# Substitutions in a nanobody against a Bradyrhizobium DUF1488 family protein

Target sequence: MLTAGQFQDYDFNRMVVRFTMKNDEASVACAISTDAMDALEGSSRTPPDQREQQFLRLLDRIETRAAQKFSAVELEGNPPGVILRAIDFRTPL

Starting nanobody (VHH): QVQLQESGGGLVQAGGSLRLSCAASGRTSSLTAMGWFRQAPGKEREFVAAIVLGIDYTYDADSVKGRFAISRDNAKNTVYLQMNSLKPEDTAVYYCAASSSASIRRSEETFNYWGQGTQVTVSS

Structure prediction before any mutation:
């Protein structure tokens, strides 16, 4: 079960905020797209220097969705982790 | 190319324990997950347990939760399935499987390397 999301940095080149979460003692690399965060807040083009504050405002929703994908074993990347995109926060049909 | 070799199957009494091993060889640096599936007579092959390499995340099927544990030898490309409190319904051919996919899922489609299987028989 993933808990304790911690902001790592904003990766402008990939347009994601990177963060870590813990599964017991293990650290899991995670990311959320800036498009997903802006969509969650109904905002557009949040400035780069505000991305950490934006992440912290959304942290409960980010942690909840990341934990859901992790427990469903929807992992990607190297090292494997959870990547959240705007579609991860939309209602399925 | 990756080759998988299972070992450790056999006959065991209900309530007993058995440990399966799977050794991977070949181009193992590309592997992202290793795990176990099983197929009982007349049934479809089903997921048992797997480990995500690199982060040591293990996951298992509800039917074996608390009874089976997957583990890995960090010094070798070998995974183990410790099977405790065995029941007759655990009788099956157990297959080692591995994935080199960048995306990891529970489903069989994610696993692209397979062993030949080892028989586990649990008598009542």
């Amino acid at each position: 079960m993933l808990t304790a999301g911690q902001f790592q940095d904003y990766d402008f080149n990939r347009m994601v905020v990177r963060f870590t979460m813990k599964n017991d003692e293990a650290s899991v690399a995670c990311a959320i797209s800036t498009d997903a965060m802006d969509a969650l807040e109904g905002s557009s083009r949040t400035p780069p220097d505000q991305r950490e504050q934006q992440f912290l405002r959304l942290l409960d929703r980010i942690e909840t969705r990341a934990a859901q994908k992790f427990s469903a074993v929807e992992l990607e990347g190297n090292p494997p982790g959870v990547i959240l995109r705007a579609i991860d926060f939309r209602t399925p049909l | 190319q990756v080759q998988l070799q299972e070992s450790g199957g056999g006959l065991v009494q209900a309530g007993g324990s058995l440990r399966l091993s799977c050794a991977a060889s070949g181009r193992t640096s590309s592997l992202t997950a290793m795990g176990w599936f099983r197929q009982a007579p007349g049934k479809e092959r089903e997921f048992v347990a797997a480990i995500v390499l690199g982060i040591d995340y293990t996951y298992d099927a509800d039917s074996v939760k608390g009874r089976f544990a997957i583990s890995r030898d960090n010094a070798k490309n070998t995974v183990y399935l410790q099977m405790n409190s065995l029941k007759p319904e655990d009788t099956a051919v157990y297959y080692c499987a591995a994935s080199s996919s960048a995306s990891i899922r529970r489903s069989e489609e994610t696993f692209n390397y397979w062993g030949q299987g080892t028989q586990v028989t649990v008598s009542s």

The site centered on the target's Val73 to Pro80 loop and the neighboring helix residue Phe70. The nanobody's CDR3 formed backbone hydrogen bonds with the loop, while CDR2 lay against Phe70, Val73, Leu75 and Pro80. Numbering is sequential along each chain, not an antibody scheme. All structures and binding effects here are model predictions, not experimental findings.

## The target loop and Phe70

Step 1 was Ala102Tyr in CDR3, where alanine shared a backbone hydrogen bond with target Gly77. In simulations, the variant was predicted to bind more favorably than the starting design and became the current lead. Tyrosine kept that bond, packed against Gly77 and Asn78, and hydrogen-bonded to Asn78. Its ring probably covered loop surface that alanine could not reach.

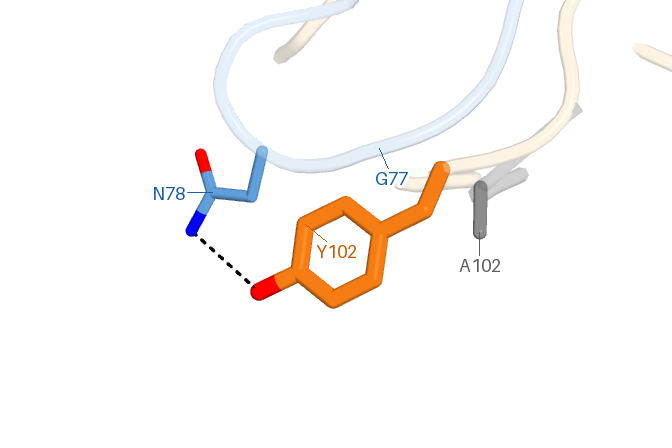
Ala102Tyr beside target Gly77 and Asn78, with the old side chain gray, the new one orange and target residues blue. Throughout, dashed lines are the polar contacts of just the one model drawn; only those that persist from model to model count as bonds in the text.

Step 2, Ile55Val, shortened a CDR2 side chain resting on target Phe70. What it did, basically, was sharply reduce predicted binding. No reliable pose emerged, so the contacts offered no explanation.

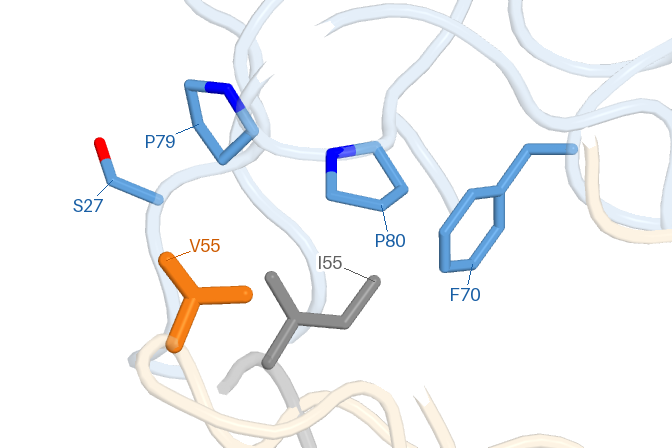
Ile55Val with target Ser27, Phe70, Pro79 and Pro80.

Step 3 tried Thr32Trp in CDR1, where threonine only grazed target Pro80. Benchmarked against the current lead, it ranked far lower for predicted binding. The model could not place the complex confidently; perhaps these surroundings could not accommodate the large ring.

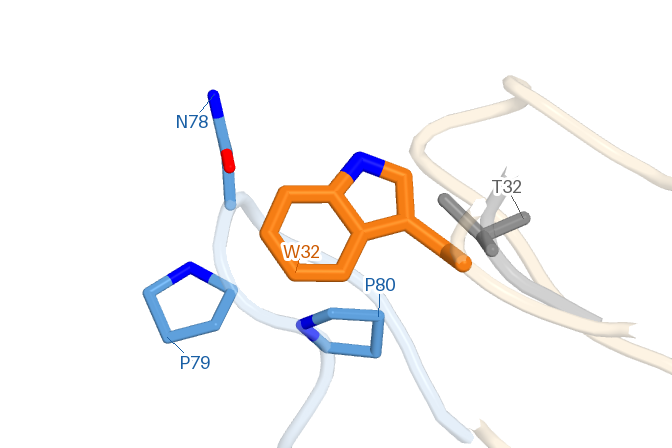
Thr32Trp near target Asn78, Pro79 and Pro80.

Step 4 combined Thr32Phe, Tyr57Gln and Tyr102Lys. Thr32 brushed target Pro80, CDR2's Tyr57 packed on Phe70 and hydrogen-bonded to its backbone, and Tyr102 covered Gly77 and Asn78. Predicted binding suffered badly. With no dependable pose, no single substitution could be blamed.

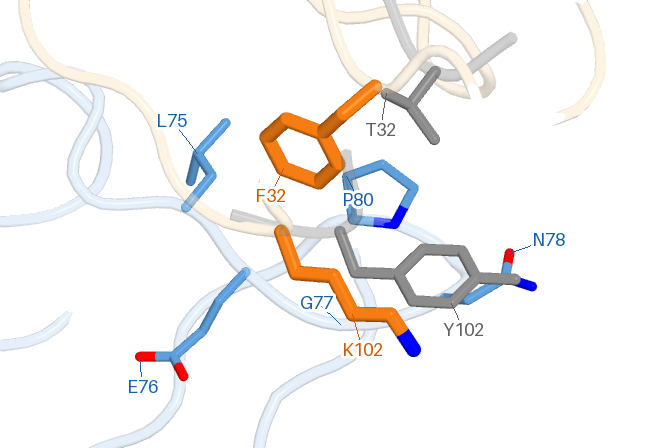
Tyr102Lys and Thr32Phe along target Leu75 to Asn78 and Pro80.

Step 5 made Val52Leu, Ile55Lys and Tyr59Phe in CDR2. The old residues touched target Leu75 and Pro80, Phe70, and Val73, respectively. With these, the binder appeared in the model to bind much less tightly. Its placement was uncertain, though a charge beside Phe70 was one plausible liability.

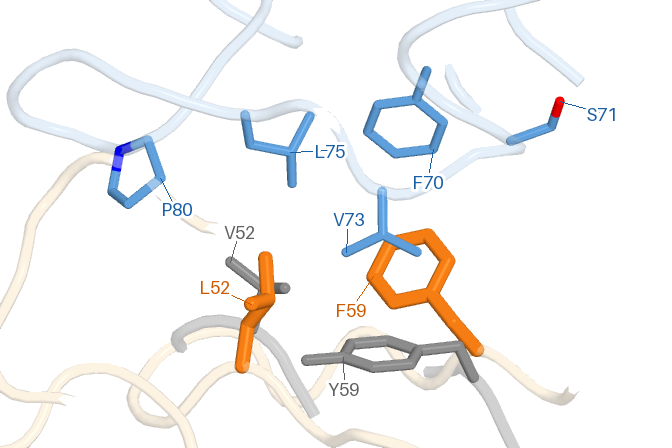
Tyr59Phe and Val52Leu with target Phe70, Val73, Leu75 and Pro80.

## The target's prolines and strands

Step 6 joined Thr32Trp, Gly54Asn and Ile55Val. Thr32 skimmed target Pro80, CDR2's Gly54 had no steady contact, and Ile55 sat on Phe70. In simulations, this variant was predicted to bind more favorably and became the current lead, carrying Tyr102 forward.

Trp32 packed on target Pro79 and Pro80, as aromatic rings often do, and Asn54 hydrogen-bonded to the Pro80 backbone. Val55 touched Val28 and Phe70, and the backbones of binder Val55 and Asp56 both bonded to target Asn23. Binder Tyr57 moved its hydrogen bond from the Phe70 backbone to that of Ser71, while Val52 left Pro80. Since Trp32 and Val55 had each fared badly alone, the gain probably depended on the combination.

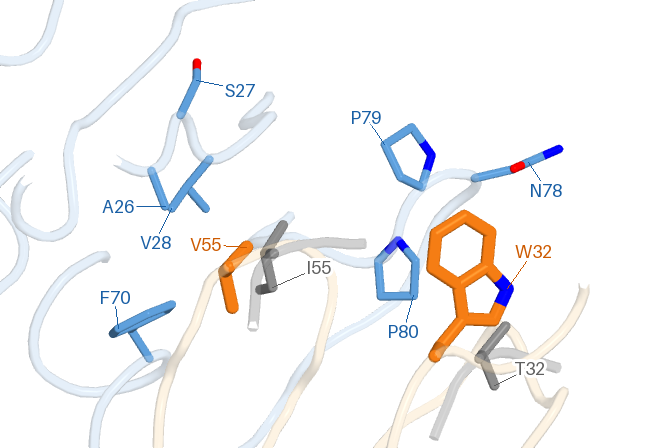
Ile55Val and Thr32Trp with target Val28, Phe70, Pro79 and Pro80.

Step 7 combined Tyr59Leu, Ser101Arg and Tyr102Asp. Tyr59 lay on target Val73, CDR3's Ser101 brushed Pro80, and Tyr102 covered Gly77 and Asn78. Their net effect was a steep drop in predicted binding. No trustworthy pose remained to separate the loss of two rings from the addition of two charges.

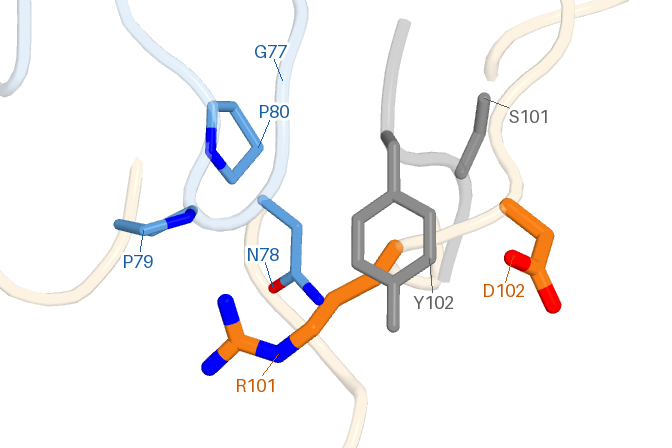
Tyr102Asp and Ser101Arg overlaid on the earlier pose, near target Gly77 to Pro80.

Step 8, Arg105Leu, replaced a CDR3 residue that packed on target Glu74 and hydrogen-bonded to the Leu75 backbone. Against the current lead, it ranked far lower for predicted binding. The pose was unresolved, but leucine's side chain can neither donate a hydrogen bond nor complement an acidic neighbor, which may have mattered.

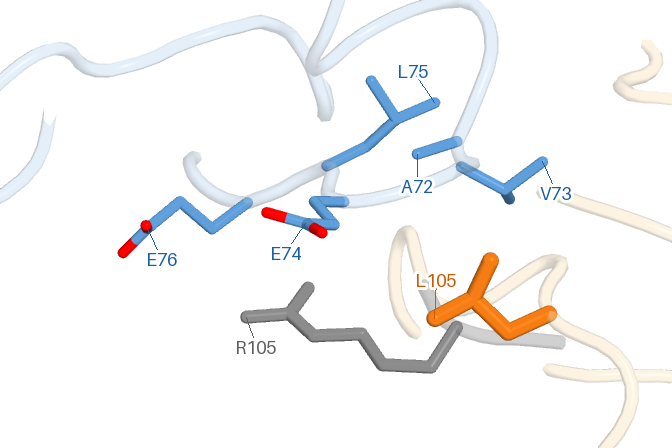
Arg105Leu overlaid on the earlier pose, beside target Ala72 to Glu76.

Step 9 was Ser101Gly, at a residue in only glancing contact with target Pro80. Here, predicted binding suffered greatly. Glycine made no steady contact, and binder Asp56 lost its bond to target Asn23. Extra CDR3 flexibility might have unsettled the wider interface.

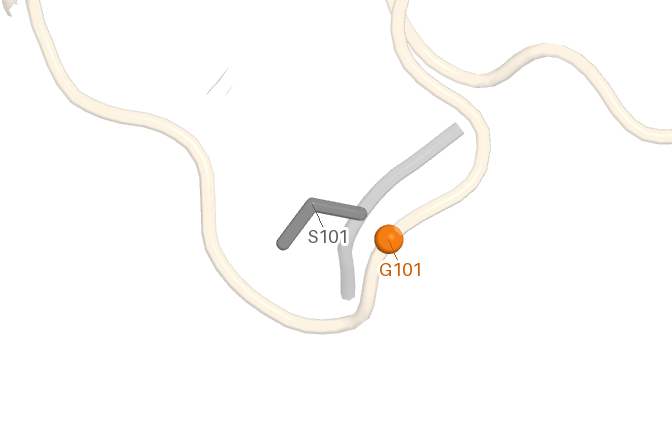
Ser101Gly, with no target residue close enough to be drawn.

Step 10, Val52Thr, altered the side chain packed on target Leu75. With it, the modelled binder appeared to hold the target far less tightly. No convincing pose formed. Threonine is nearly valine's shape, so the likely cost was a hydroxyl against a nonpolar surface.

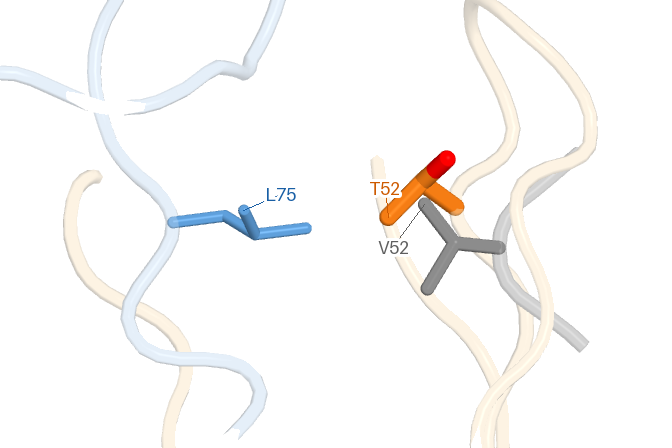
Val52Thr beside target Leu75.

Step 11 brought together Asn54Trp, Tyr102Ser and Ile104Trp. Asn54 bonded to the target's Pro80 backbone, Tyr102 covered Gly77 and Asn78, and CDR3's Ile104 packed on Pro80 and shared a backbone bond with Leu75. In simulations, the variant was predicted to bind far less favorably. Two added tryptophans might have crowded Pro80, but there was no reliable pose to check.

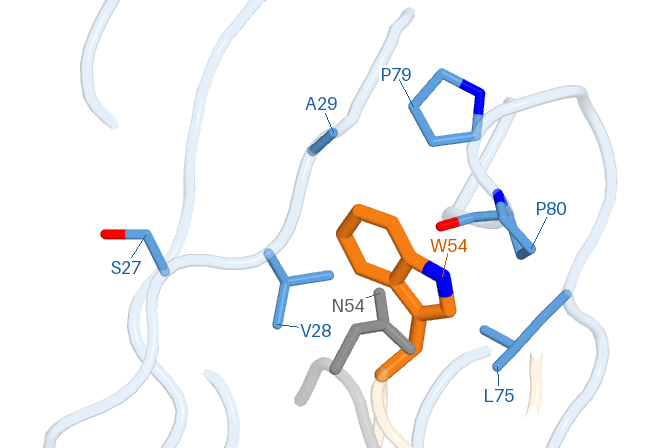
Asn54Trp among target Ser27 to Ala29, Leu75, Pro79 and Pro80.

Step 12, Trp32Gly, removed the ring lying on target Pro79 and Pro80. What that did was drastically reduce predicted binding. The complex had no clear arrangement, consistent with this lead relying on the ring's packing.

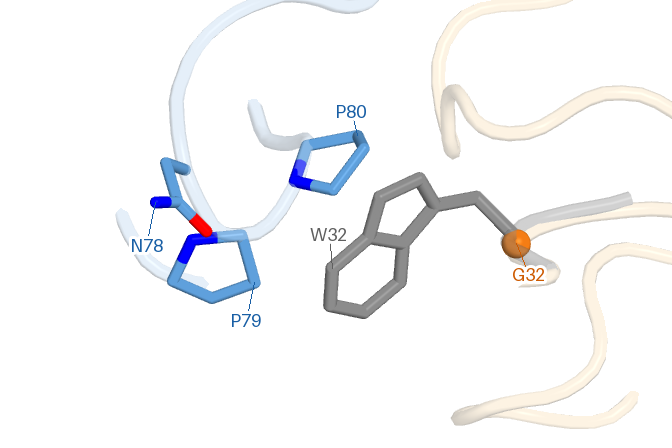
Trp32Gly overlaid on the earlier pose, near target Asn78 to Pro80.

Step 13 combined Val55Pro, Tyr102Phe and Arg106His. Val55 touched target Val28 and Phe70 and bonded to Asn23, Tyr102 covered Gly77 and Asn78, and CDR3's Arg106 lay on Val73. Compared with the current lead, the variant ranked far lower for predicted binding. No firm pose emerged; proline's lack of a backbone NH was one possible cause.

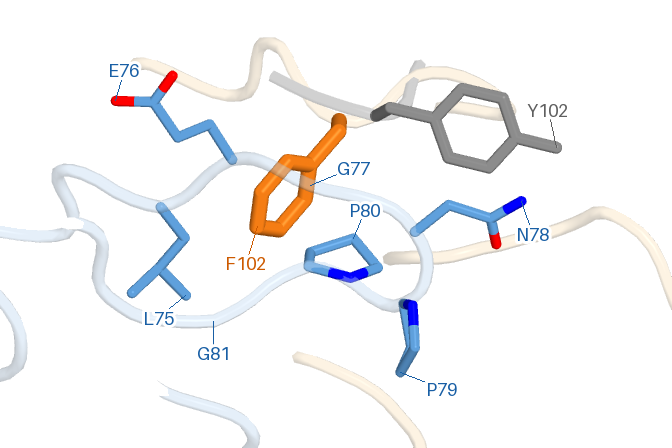
Tyr102Phe overlaid on the earlier pose, along target Leu75 to Gly81.

Step 14 made Trp32Thr, Val55Ile and Tyr102Ala, restoring three starting residues. The outgoing ones touched the target's prolines, its Asn23, Val28 and Phe70, and its Gly77 and Asn78, respectively. Predicted binding suffered. Thr32 reached only Pro80 and Ala102 only Gly77, while Ile55 packed on Ala26, Val28 and Phe70. Both bonds to Asn23 vanished, and binder Tyr57's hydrogen bond returned to Phe70. Reduced loop coverage and the lost bonds probably both contributed.

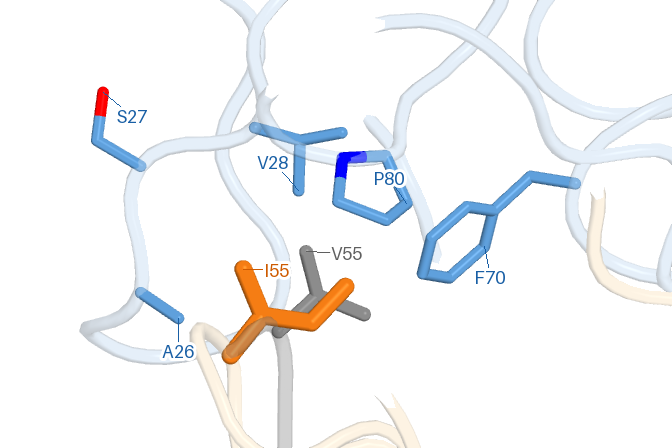
Val55Ile with target Ala26, Ser27, Val28, Phe70 and Pro80.

## CDR2 and CDR1 around Phe70, Val73 and Pro80

Step 15 was Tyr57Leu, at a residue that packed on target Phe70 and hydrogen-bonded to the Ser71 backbone. With it, the binder was predicted to bind more tightly, making this the current lead. Leucine kept the packing without the hydrogen bond, suggesting that nonpolar fit mattered more here than the hydroxyl.

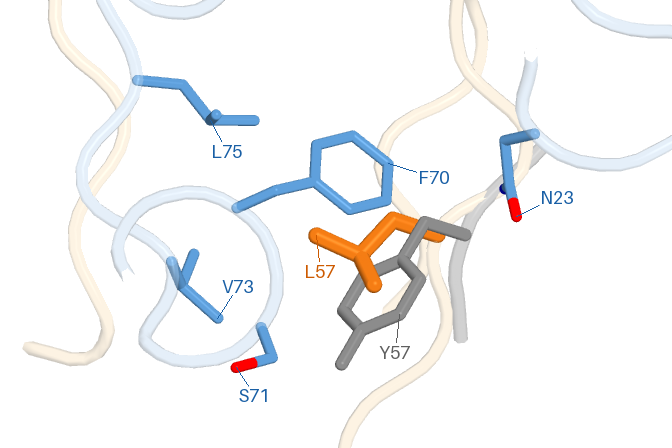
Tyr57Leu with target Asn23, Phe70, Ser71, Val73 and Leu75.

Step 16 tried Val55Leu, where valine touched target Val28 and Phe70 and bonded through its backbone to Asn23. In simulations, the variant was predicted to bind much less favorably. Leucine kept those contacts and binder Ile104 gained packing on target Leu75, but the binder's Asn54 and Asp56 lost their hydrogen bonds. The longer side chain probably displaced its neighbors.

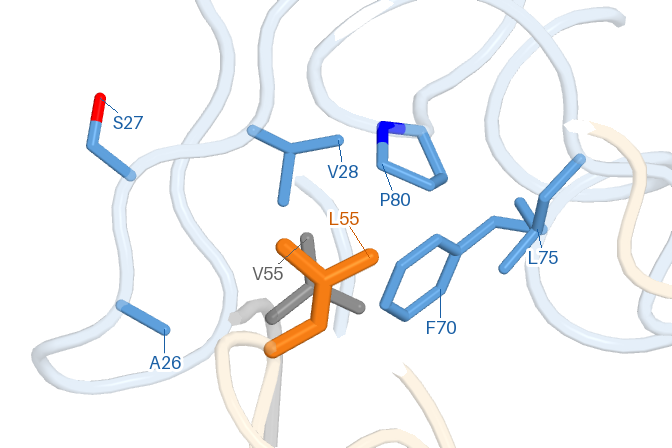
Val55Leu with target Ala26 to Val28, Phe70, Leu75 and Pro80.

Step 17, Tyr59Phe, took the hydroxyl off the ring resting on target Val73. Its effect was to reduce predicted binding. Phenylalanine still packed on Val73, so the contacts did not explain the decline.

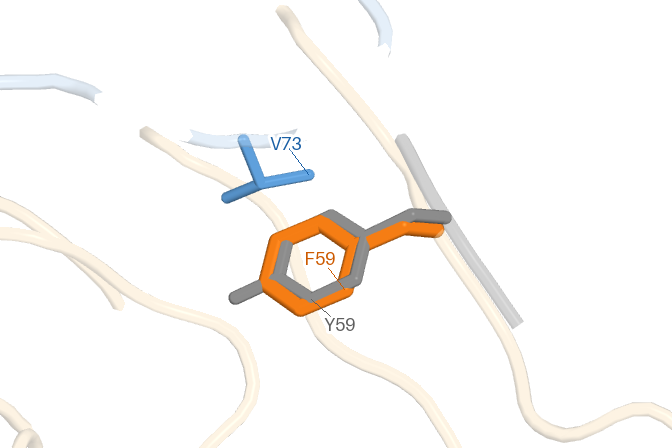
Tyr59Phe beside target Val73.

Step 18, Asn54Leu, replaced the residue hydrogen-bonded to the target's Pro80 backbone. Benchmarked against the current lead, it ranked far lower for predicted binding. No credible pose was found. Leucine is similar in size, so the missing polar amide was a likely cause.

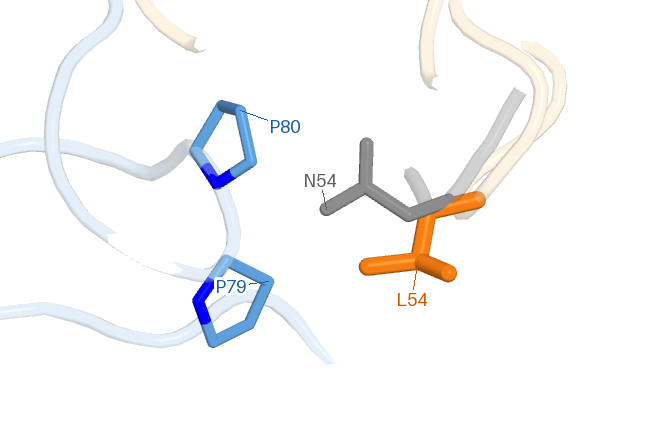
Asn54Leu overlaid on the earlier pose, near target Pro79 and Pro80.

Step 19 was Trp32Arg, again at the ring covering target Pro79 and Pro80. On this substitution, predicted binding suffered severely. The pose was indeterminate, but a flexible, charged chain probably could not replace a broad aromatic face.

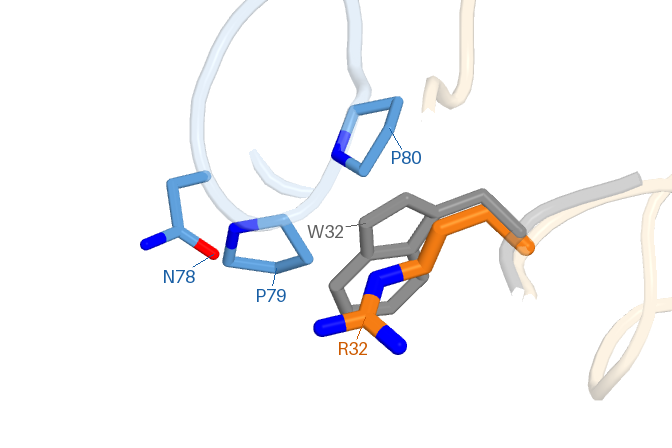
Trp32Arg overlaid on the earlier pose, near target Asn78 to Pro80.

## The whole interface

The best design came from step 15 and carried Thr32Trp, Gly54Asn, Ile55Val, Tyr57Leu and Ala102Tyr. It was predicted to bind far better than the starting nanobody, with a confidently modelled interface.

Final sequence: QVQLQESGGGLVQAGGSLRLSCAASGRTSSLWAMGWFRQAPGKEREFVAAIVLNVDLTYDADSVKGRFAISRDNAKNTVYLQMNSLKPEDTAVYYCAASSSYSIRRSEETFNYWGQGTQVTVSS

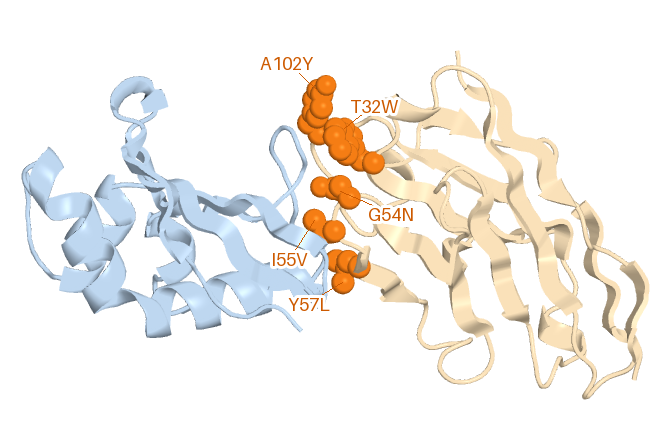
The final complex, with the target pale blue, the binder pale orange and side chains differing from the start as orange spheres.

The predictions favored aromatic cover for the target's loop: Tyr102 over Gly77 and Asn78, and Trp32 over Pro79 and Pro80, the latter only when accompanied by Asn54 and Val55. They also favored compact nonpolar side chains in CDR2, with Val52 on target Leu75, Val55 on Val28 and Phe70, and Leu57 on Phe70. At binder position 59, against target Val73, tyrosine was preferred to phenylalanine.

The favored polar contacts ran from binder Asn54 to the Pro80 backbone, from the Val55 and Asp56 backbones to Asn23, and from Arg105 to the Leu75 backbone beside Glu74. The backbone bonds of binder Tyr102 and Ile104 and the packing of Arg106 on Val73 persisted from the start.

In this setting, the predictions argued against leucine at 54, 55 or 105, threonine at 52, glycine at 32 or 101, and arginine at 32. They favored treating positions 32, 54 and 55 as a unit, since substitutions that fared poorly alone did well in that combination.